Side-chain edits in a minibinder against an Aha1-like domain

A tyrosine stands out from a helix of the target, flanked by glycines and a turn away from a pair of methionines. Nearby loops supply a second tyrosine, a tryptophan and a phenylalanine. This site belongs to an Activator of Hsp90 ATPase homologue 1/2-like C-terminal domain-containing protein, and the design facing it is a helical minibinder of 88 residues. All structures and binding effects here come from computation, not experiment.

Target sequence: MNPTDTTAQSQTESISFEFDLKHSPEKVWRALTEPALLAEWLLPTIGLQLEPGAAFTLKTQPYPGWDGTVNCRFVEIEAHRKLSYTWSVPFLETVVTFTLTPTASGTRLSLVQSGFKPDQKQNFGGARYGWKMMGGKLVDLLERIS

Starting binder: MTTPERIKELLDLIVEYVDTDKELVKELIKELRKVIKENPEVVKEKGKARFYQALFYVLIKPVIDKKGNVDIDEFMAALAFISPKKVD

This is the structural model for those sequences.
């Protein structure tokens, strides 16, 4: 099932999505933390070491004035429970937080990206749309792996 | 209305309607391309030149093909990563 957009309608600071996944928290955690899996649904990674405070990068296509590098740093790592890291590109500094809650049928995954400024509504809108698309890929990936 | 104001208006509308009216969004993206093409001086605006250059690049190559097909997914991806400098 595709993710549900749970973003509050009266603001443009924070994006949120909820997934009702038929997969264990351990399996979902692998999809959030393993570079080969991240490259399939989110973006290719460079230098990812799953340690508090460690920096890594995500890579996407470049545009004029930007080389396609997303700078990230882990803020919080609670294995199989919570993963949070900074998400920075020029003039945009946000934090992405994933929270995993076991359910009778698998895992409820909460995704939040926060820290968009009032003059960054287009970034907020693009990211909200992008998470819907990438979230669908995450769901599909989880069906394909064991 | 100035060209920067019209561009902002179109971007706000695209963001507002992308999940509820994709046909309108396609037309808004085409209109945005038209505005930028008809006002090439906007890429020389102090403080926002890189943003407008990136927007124009996206609208010319990856988003609207020669047949007029609009790749909404690619356009929205560009908006996610390209932030204008703070103005005013």
């Amino acid at each position: 099932m595709n993710p549900t957009d749970t973003t509050a309608q009266s603001q443009t600071e924070s994006i949120s999505f909820e997934f009702d996944l038929k997969h264990s928290p351990e399996k979902v955690w692998r999809a959030l933390t393993e570079p080969a899996l991240l490259a399939e649904w989110l973006l290719p990674t460079i230098g990812l070491q799953l340690e508090p405070g460690a920096a890594f990068t995500l890579k996407t296509q470049p545009y004029p004035g930007w080389d396609g590098t997303v700078n990230c740093r882990f803020v919080e790592i609670e294995a199989h429970r919570k993963l949070s890291y900074t998400w920075s590109v020029p003039f945009l500094e946000t934090v992405v937080t994933f929270t995993l809650t076991p359910t009778a049928s698998g895992t409820r995954l909460s995704l939040v990206q926060s820290g968009f400024k009032p003059d960054q509504k287009q970034n907020f809108g693009g990211a909200r749309y992008g998470w819907k698309m990438m979230g669908g890929k995450l769901v599909d990936l989880l069906e394909r792996i064991s | 209305m100035t060209t920067p104001e019209r561009i902002k208006e179109l971007l706000d509308l695209i963001v507002e309607y992308v999940d509820t009216d994709k046909e309108l969004v396609k037309e808004l993206i085409k209109e945005l391309r038209k505005v930028i093409k008809e006002n090439p001086e906007v890429v020389k605006e102090k403080g926002k030149a890189r943003f407008y250059q990136a927007l124009f690049y996206v609208l010319i190559k990856p988003v609207i093909d020669k047949k007029g097909n609009v790749d909404i997914d690619e356009f929205m991806a560009a908006l996610a990563f390209i932030s204008p400098k703070k103005v005013d």

The binder's fifth helix runs across the site, from Asp73 on target Tyr129 to Phe81 beside target Trp66. Its fourth helix meets the target loop around Tyr63, and its first helix lies against target Gly125 and Tyr129. Each step edits the current lead, the best design so far, and is compared with it.

The first step, Phe81→Ala, is predicted to be strongly deleterious. The phenylalanine ring nestles among target Thr60, Trp66, Val70 and Trp87, whereas alanine makes no lasting contact, and the binder shifts position. A methyl group is probably too small to fill this largely hydrophobic pocket. The starting design remains the current lead.

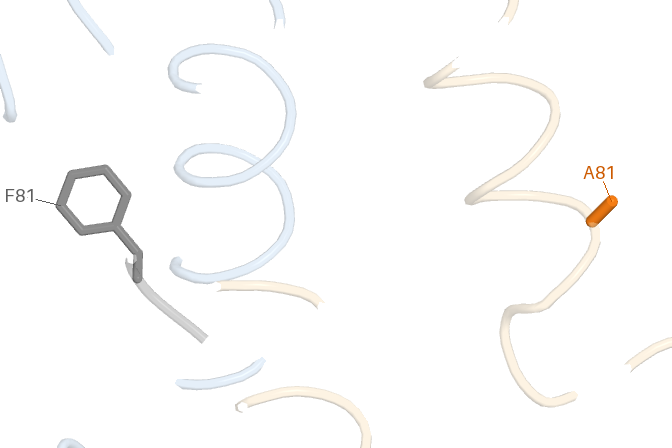
Phe81→Ala, with the old binder laid onto the new pose, the old side chain gray and the new one orange; target residues, blue in close-ups, are too distant to be drawn here. Dashes in these pictures mark polar contacts in a single prediction; the text counts only contacts that most of the models share.

Asp73→Tyr + Ala78→Met scores far below the current lead and is dropped. On the fifth helix, Asp73 hydrogen-bonds to target Tyr129 and touches Met133, while Ala78 sits against target Tyr63. The variant cannot be placed reliably, so its contacts are unknown. A lost hydrogen bond or crowding by either larger side chain could be responsible.

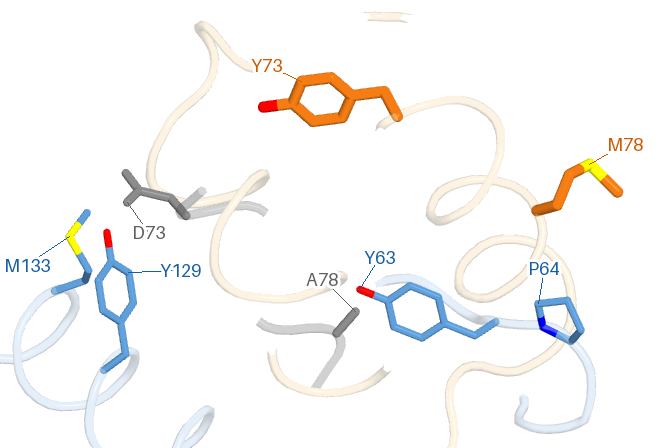
Asp73→Tyr + Ala78→Met, laid onto the earlier pose, with target Tyr63, Pro64, Tyr129 and Met133.

Arg50→Lys, on the fourth helix, is predicted to be neutral. Arginine rests on target Gly65, and lysine keeps the charge but loses that contact. Binder Phe81 also slips away from target Val70. Neither contact seems to count for much, and Arg50 stays.

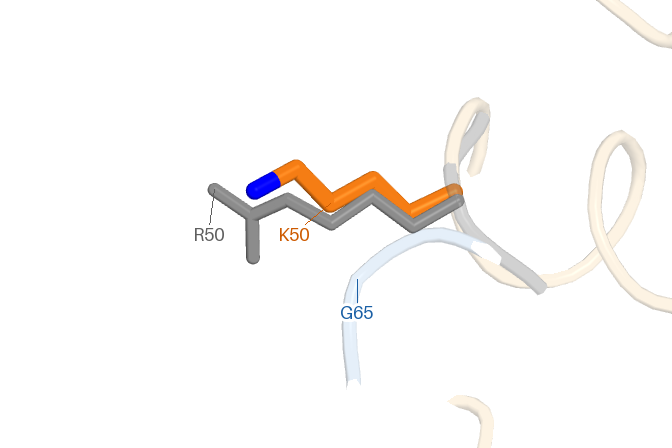
Arg50→Lys beside target Gly65.

With Ala77→Leu, the design is more likely to bind, by the model. Alanine at this fifth-helix position only grazes target Tyr63, but leucine reaches target Met133 and Met134. Flexible, nonpolar methionines mould well around a branched hydrocarbon, so the gain plausibly comes from burying more hydrophobic surface. This variant becomes the current lead.

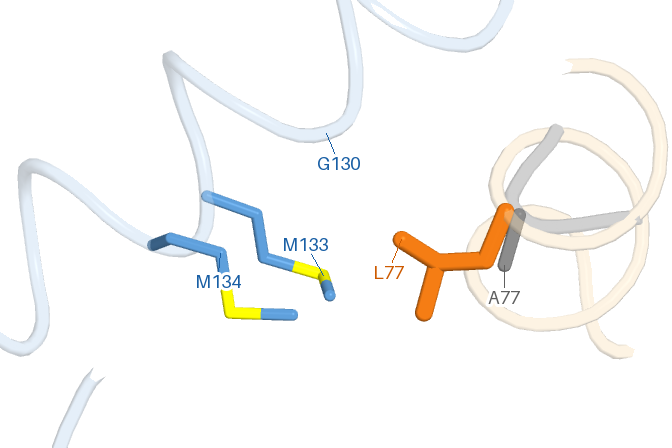
Ala77→Leu with target Gly130, Met133 and Met134.

Glu16→Asp + Pro62→Arg is predicted to be beneficial. Neither original residue holds a contact with the target. Now Asp16, on the first helix, forms a salt bridge with target Lys121, and Arg62, on the fourth, lies along target Gln61 and hydrogen-bonds to it. Binder Asp12 and Val15 also close in on Lys121, and binder Ser83 gains a hydrogen bond to target Gln120. Better polar pairing around the rim may explain the gain, though it cannot be assigned to either edit. Both join Leu77 in the current lead.

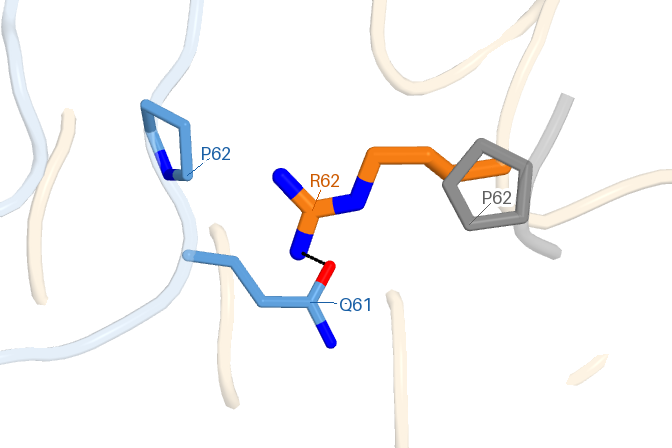
Pro62→Arg with target Gln61 and Pro62.

Asp16→Asn + Ala80→Leu makes the design much less likely to bind, by the model. Uncharged Asn16 gives up the salt bridge to target Lys121. Ala80 fits closely against target Gly126 and Ala127, while leucine keeps Ala127 and extends to target Trp87, and binder Leu77 loses its contact with target Met133. The extra bulk may wedge the helices apart, but the paired edits leave the cause open. Neither is kept.

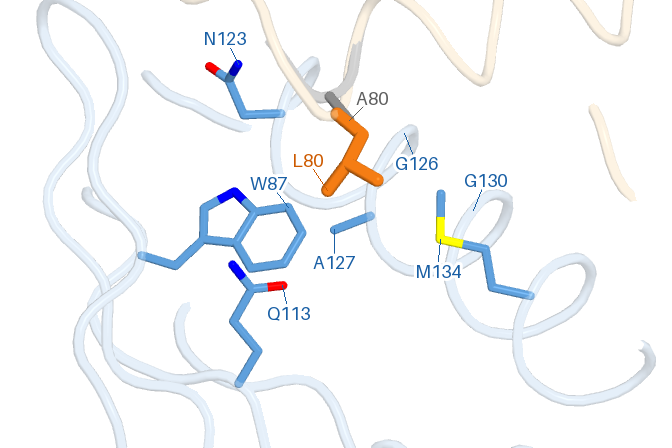
Ala80→Leu among target residues including Trp87, Asn123, Gly126 and Ala127.

For Asp73→Ala + Leu79→Lys, the predicted effect is severely deleterious. Alanine cannot make the hydrogen bond that Asp73 offers target Tyr129. Lysine puts a charge where Leu79 lies against target Gln122 and bonds through its backbone to Asn123. The model finds no dependable arrangement for the complex, and either edit could be the cause. The current lead is unchanged.

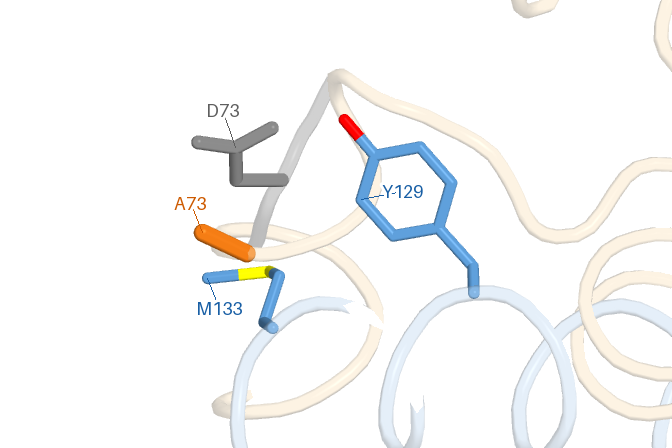
Asp73→Ala, laid onto the earlier pose, with target Tyr129 and Met133.

The next step, Asp73→Met + Phe81→Arg, scores far below the current lead and is set aside. Again the binder's placement is too uncertain to read new contacts. Methionine removes the carboxylate that pairs with target Tyr129, and arginine would bring a charge into the pocket lined by target Trp66 and Trp87. Burying an unpaired charge is usually costly, although that effect is not isolated here.

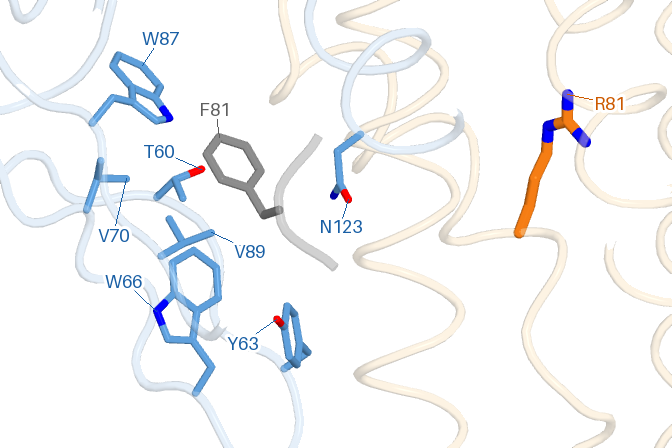
Phe81→Arg, laid onto the earlier pose, with target residues including Thr60, Trp66, Val70 and Trp87.

Phe81→Leu scores level with the current lead. Leucine keeps the backbone hydrogen bond that Phe81 now makes to target Tyr63 and still presses on target Trp66, though it no longer reaches Thr60, Val70 or Trp87. Set beside the alanine result, this suggests that the pocket needs hydrophobic bulk more than an aromatic ring. Phe81 is retained.

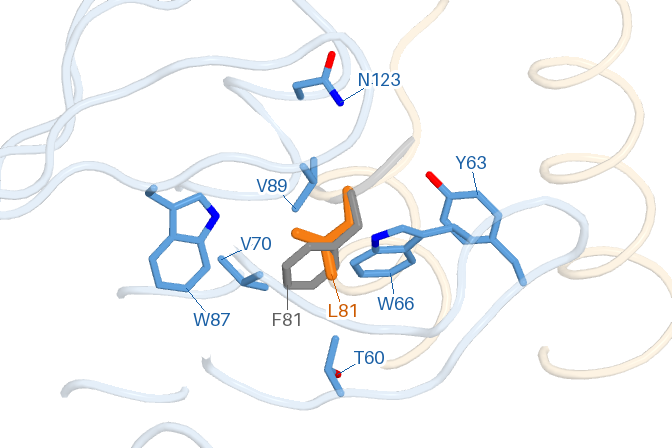
Phe81→Leu with target residues including Tyr63, Trp66, Val70 and Trp87.

Arg50→Thr leaves the design about as likely to bind, by the model. In the current lead, arginine only brushes target Pro64 and Gly65, and the shorter threonine settles against Gly65. So small a contact at the edge of the site probably buries little surface, and the edit is not taken up.

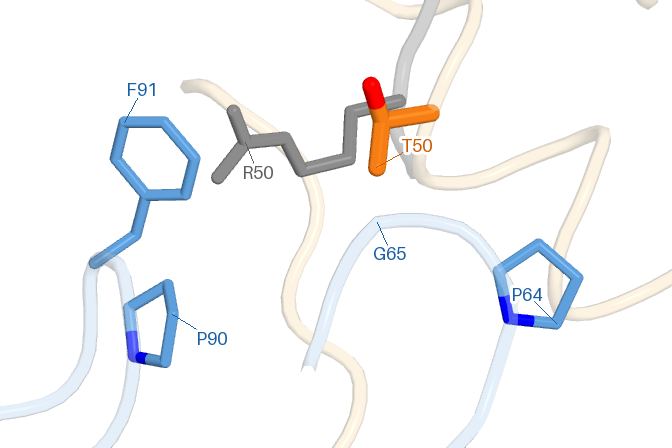
Arg50→Thr with target Pro64, Gly65, Pro90 and Phe91.

Arg50→Lys, now made in the current lead, is predicted to be neutral once more. Lysine loses even the faint touch on target Pro64 and Gly65 at no apparent cost, which suggests that this position contributes little. Arginine stays.

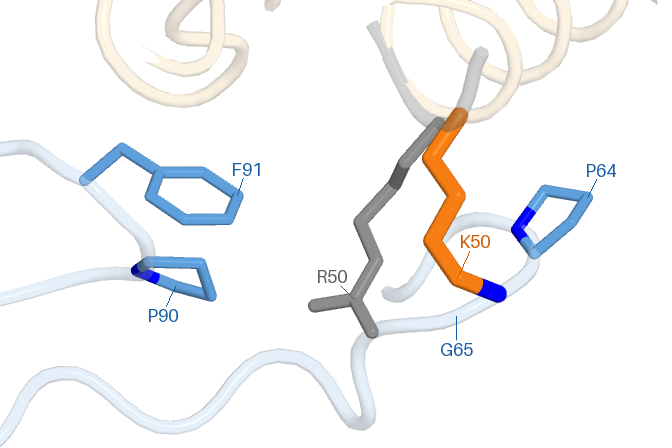
Arg50→Lys with target Pro64, Gly65, Pro90 and Phe91.

Asp12→Leu + Asp16→Gln scores on a par with the current lead and is not adopted. Leu12 leans on target Lys121 as the aspartate does, but Gln16 loses the salt bridge. Binder Val15 also parts from Lys121, and binder Leu79 from target Gln122. The salt bridge looks dispensable, as exposed ion pairs often are, unless Leu12 is making up for its loss.

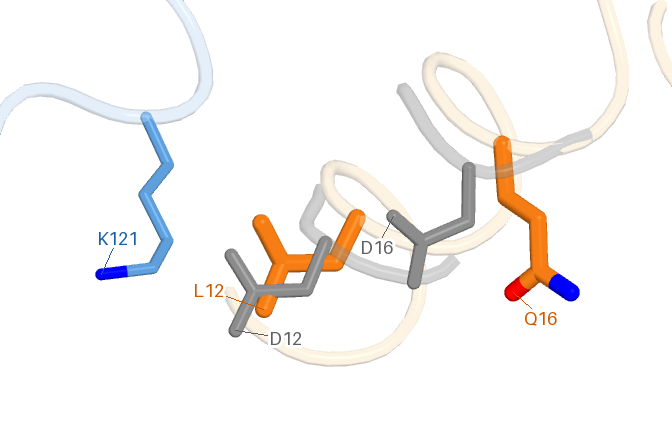
Asp12→Leu + Asp16→Gln around target Lys121.

The charge reversal Glu74→Arg is predicted to be neutral. This fifth-helix glutamate, hydrogen-bonded to target Gln61 in the starting design, only skims it in the current lead. Arginine finds no stable partner, and binder Arg62 loses its own hydrogen bond to Gln61. Water may readily replace such bonds at the rim. Glu74 remains.

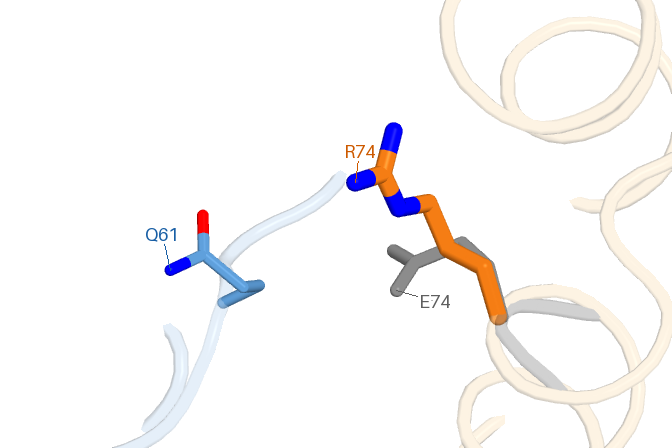
Glu74→Arg near target Gln61.

After Asp12→Asn + Lys85→Gly, the design is about as likely to bind as before, by the model. Asn12 preserves the contact with target Lys121 without a charge. In the loop after the fifth helix, glycine gives up most of the contact between Lys85 and target Phe91. Neither original side chain appears essential, but the pair brings no gain and is left behind.

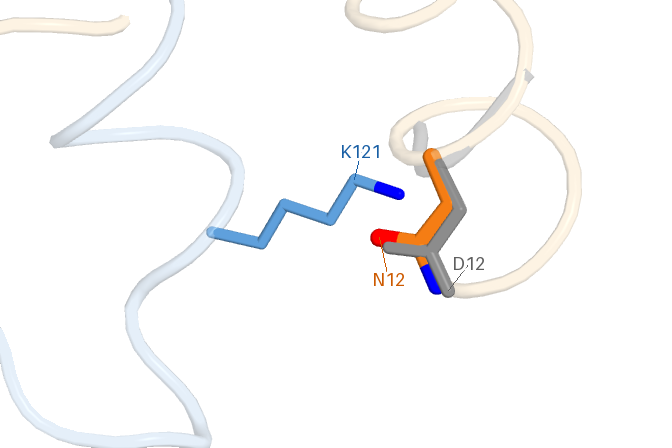
Asp12→Asn beside target Lys121.

Lys22→Arg + Arg50→Gln scores about the same as the current lead. On the second helix, arginine donates a hydrogen bond to target Tyr129 just as lysine does. Gln50 trades a glancing contact for a hydrogen bond to the backbone of target Gly65, which may be worth little more than the bond to water it replaces. Neither edit goes forward.

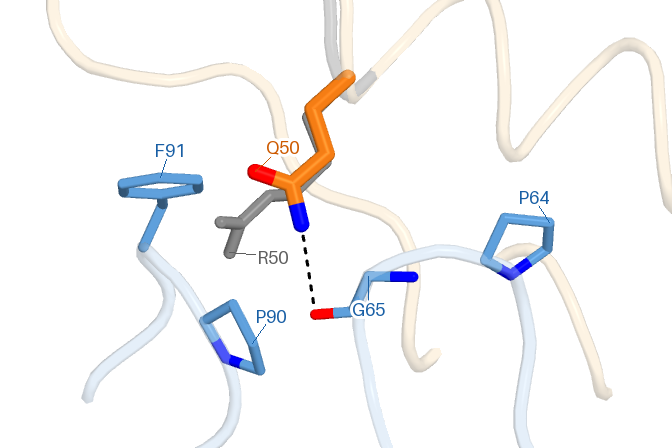
Arg50→Gln with target Pro64, Gly65, Pro90 and Phe91.

Val18→Tyr + Lys85→Phe is predicted to be deleterious. Tyr18, on the first helix, lies against target Tyr129 as valine does. Phe85 leaves target Phe91 and only just reaches Asp119. Binder Ser83 loses its hydrogen bonds to target Gln120 and Asn123, while binder Asp19 gains a salt bridge to target Lys132. Since glycine is tolerated at position 85, a disturbed loop or the added bulk at position 18 seems a likelier cause than the missing Phe91 contact. The pair is dropped.

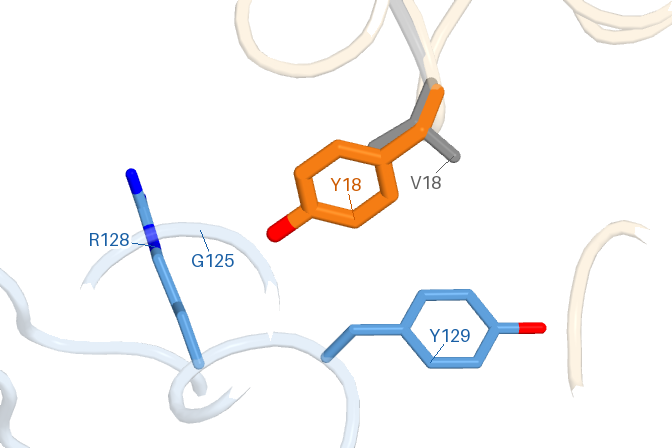
Val18→Tyr with target Gly125, Arg128 and Tyr129.

Arg62→Asn comes out neutral in the prediction. The shorter asparagine hardly reaches target Gln61, losing the hydrogen bond and close contact of arginine. Those interactions therefore seem unnecessary for keeping the earlier gain. Removing proline from the helix may have mattered more, but the contacts do not settle this. Arg62 is kept.

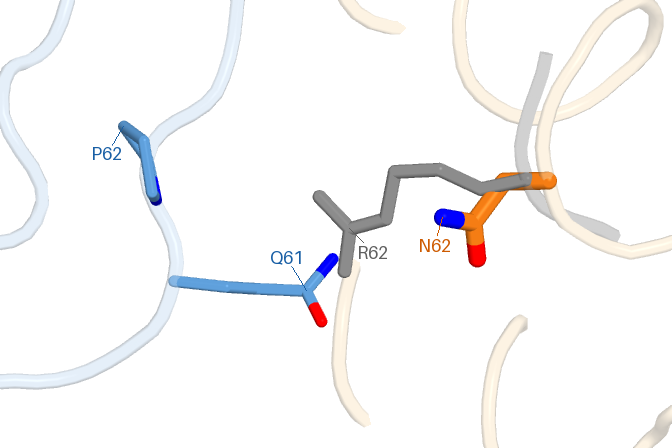
Arg62→Asn with target Gln61 and Pro62.

Leu79→Gln scores far below the current lead and is rejected. Leucine rests on target Gln122, with its backbone bonded to target Asn123, whereas the glutamine variant has no trustworthy placement. The Gln122 contact alone does not explain this, since it disappears harmlessly in an earlier step. A nonpolar side chain may instead be needed to hold this part of the fifth helix in position.

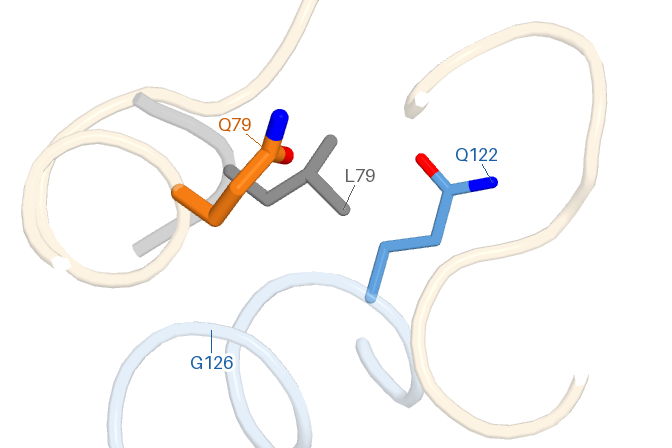
Leu79→Gln, laid onto the earlier pose, with target Gln122 and Gly126.

The best design overall carries Glu16→Asp + Pro62→Arg + Ala77→Leu. It scores far above the starting design, and its interface is predicted with confidence.

Final binder: MTTPERIKELLDLIVDYVDTDKELVKELIKELRKVIKENPEVVKEKGKARFYQALFYVLIKRVIDKKGNVDIDEFMLALAFISPKKVD

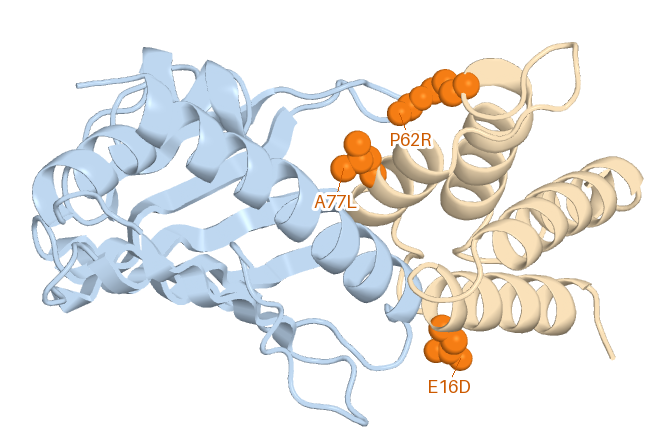
The whole final complex, with the target pale blue, the binder pale orange and the side chains that differ from the start as orange spheres.

Against this target, the predictions favor an interface carried by the binder's fifth helix. They call for a sizeable hydrophobic residue at position 81, phenylalanine or leucine, against target Trp66, a leucine at 77 to reach target Met133 and Met134, and a leucine at 79. Aspartate at 73, bonded to target Tyr129, and a small residue at 80, facing target Gly126 and Ala127, also look worth keeping, though that evidence comes only from paired edits.

At the rim, the predictions favor binder Asp16 and Arg62 together over the starting residues, yet neither one's contact appears indispensable. Binder positions 12, 22, 50 and 74 accept the replacements tried without improving. What the model disfavors is emptying the pocket at 81 or making 79 polar and, less certainly, putting a charge at 79 or 81, replacing Asp73, adding bulk at 78 or 80, or placing aromatic rings at 18 and 85 together.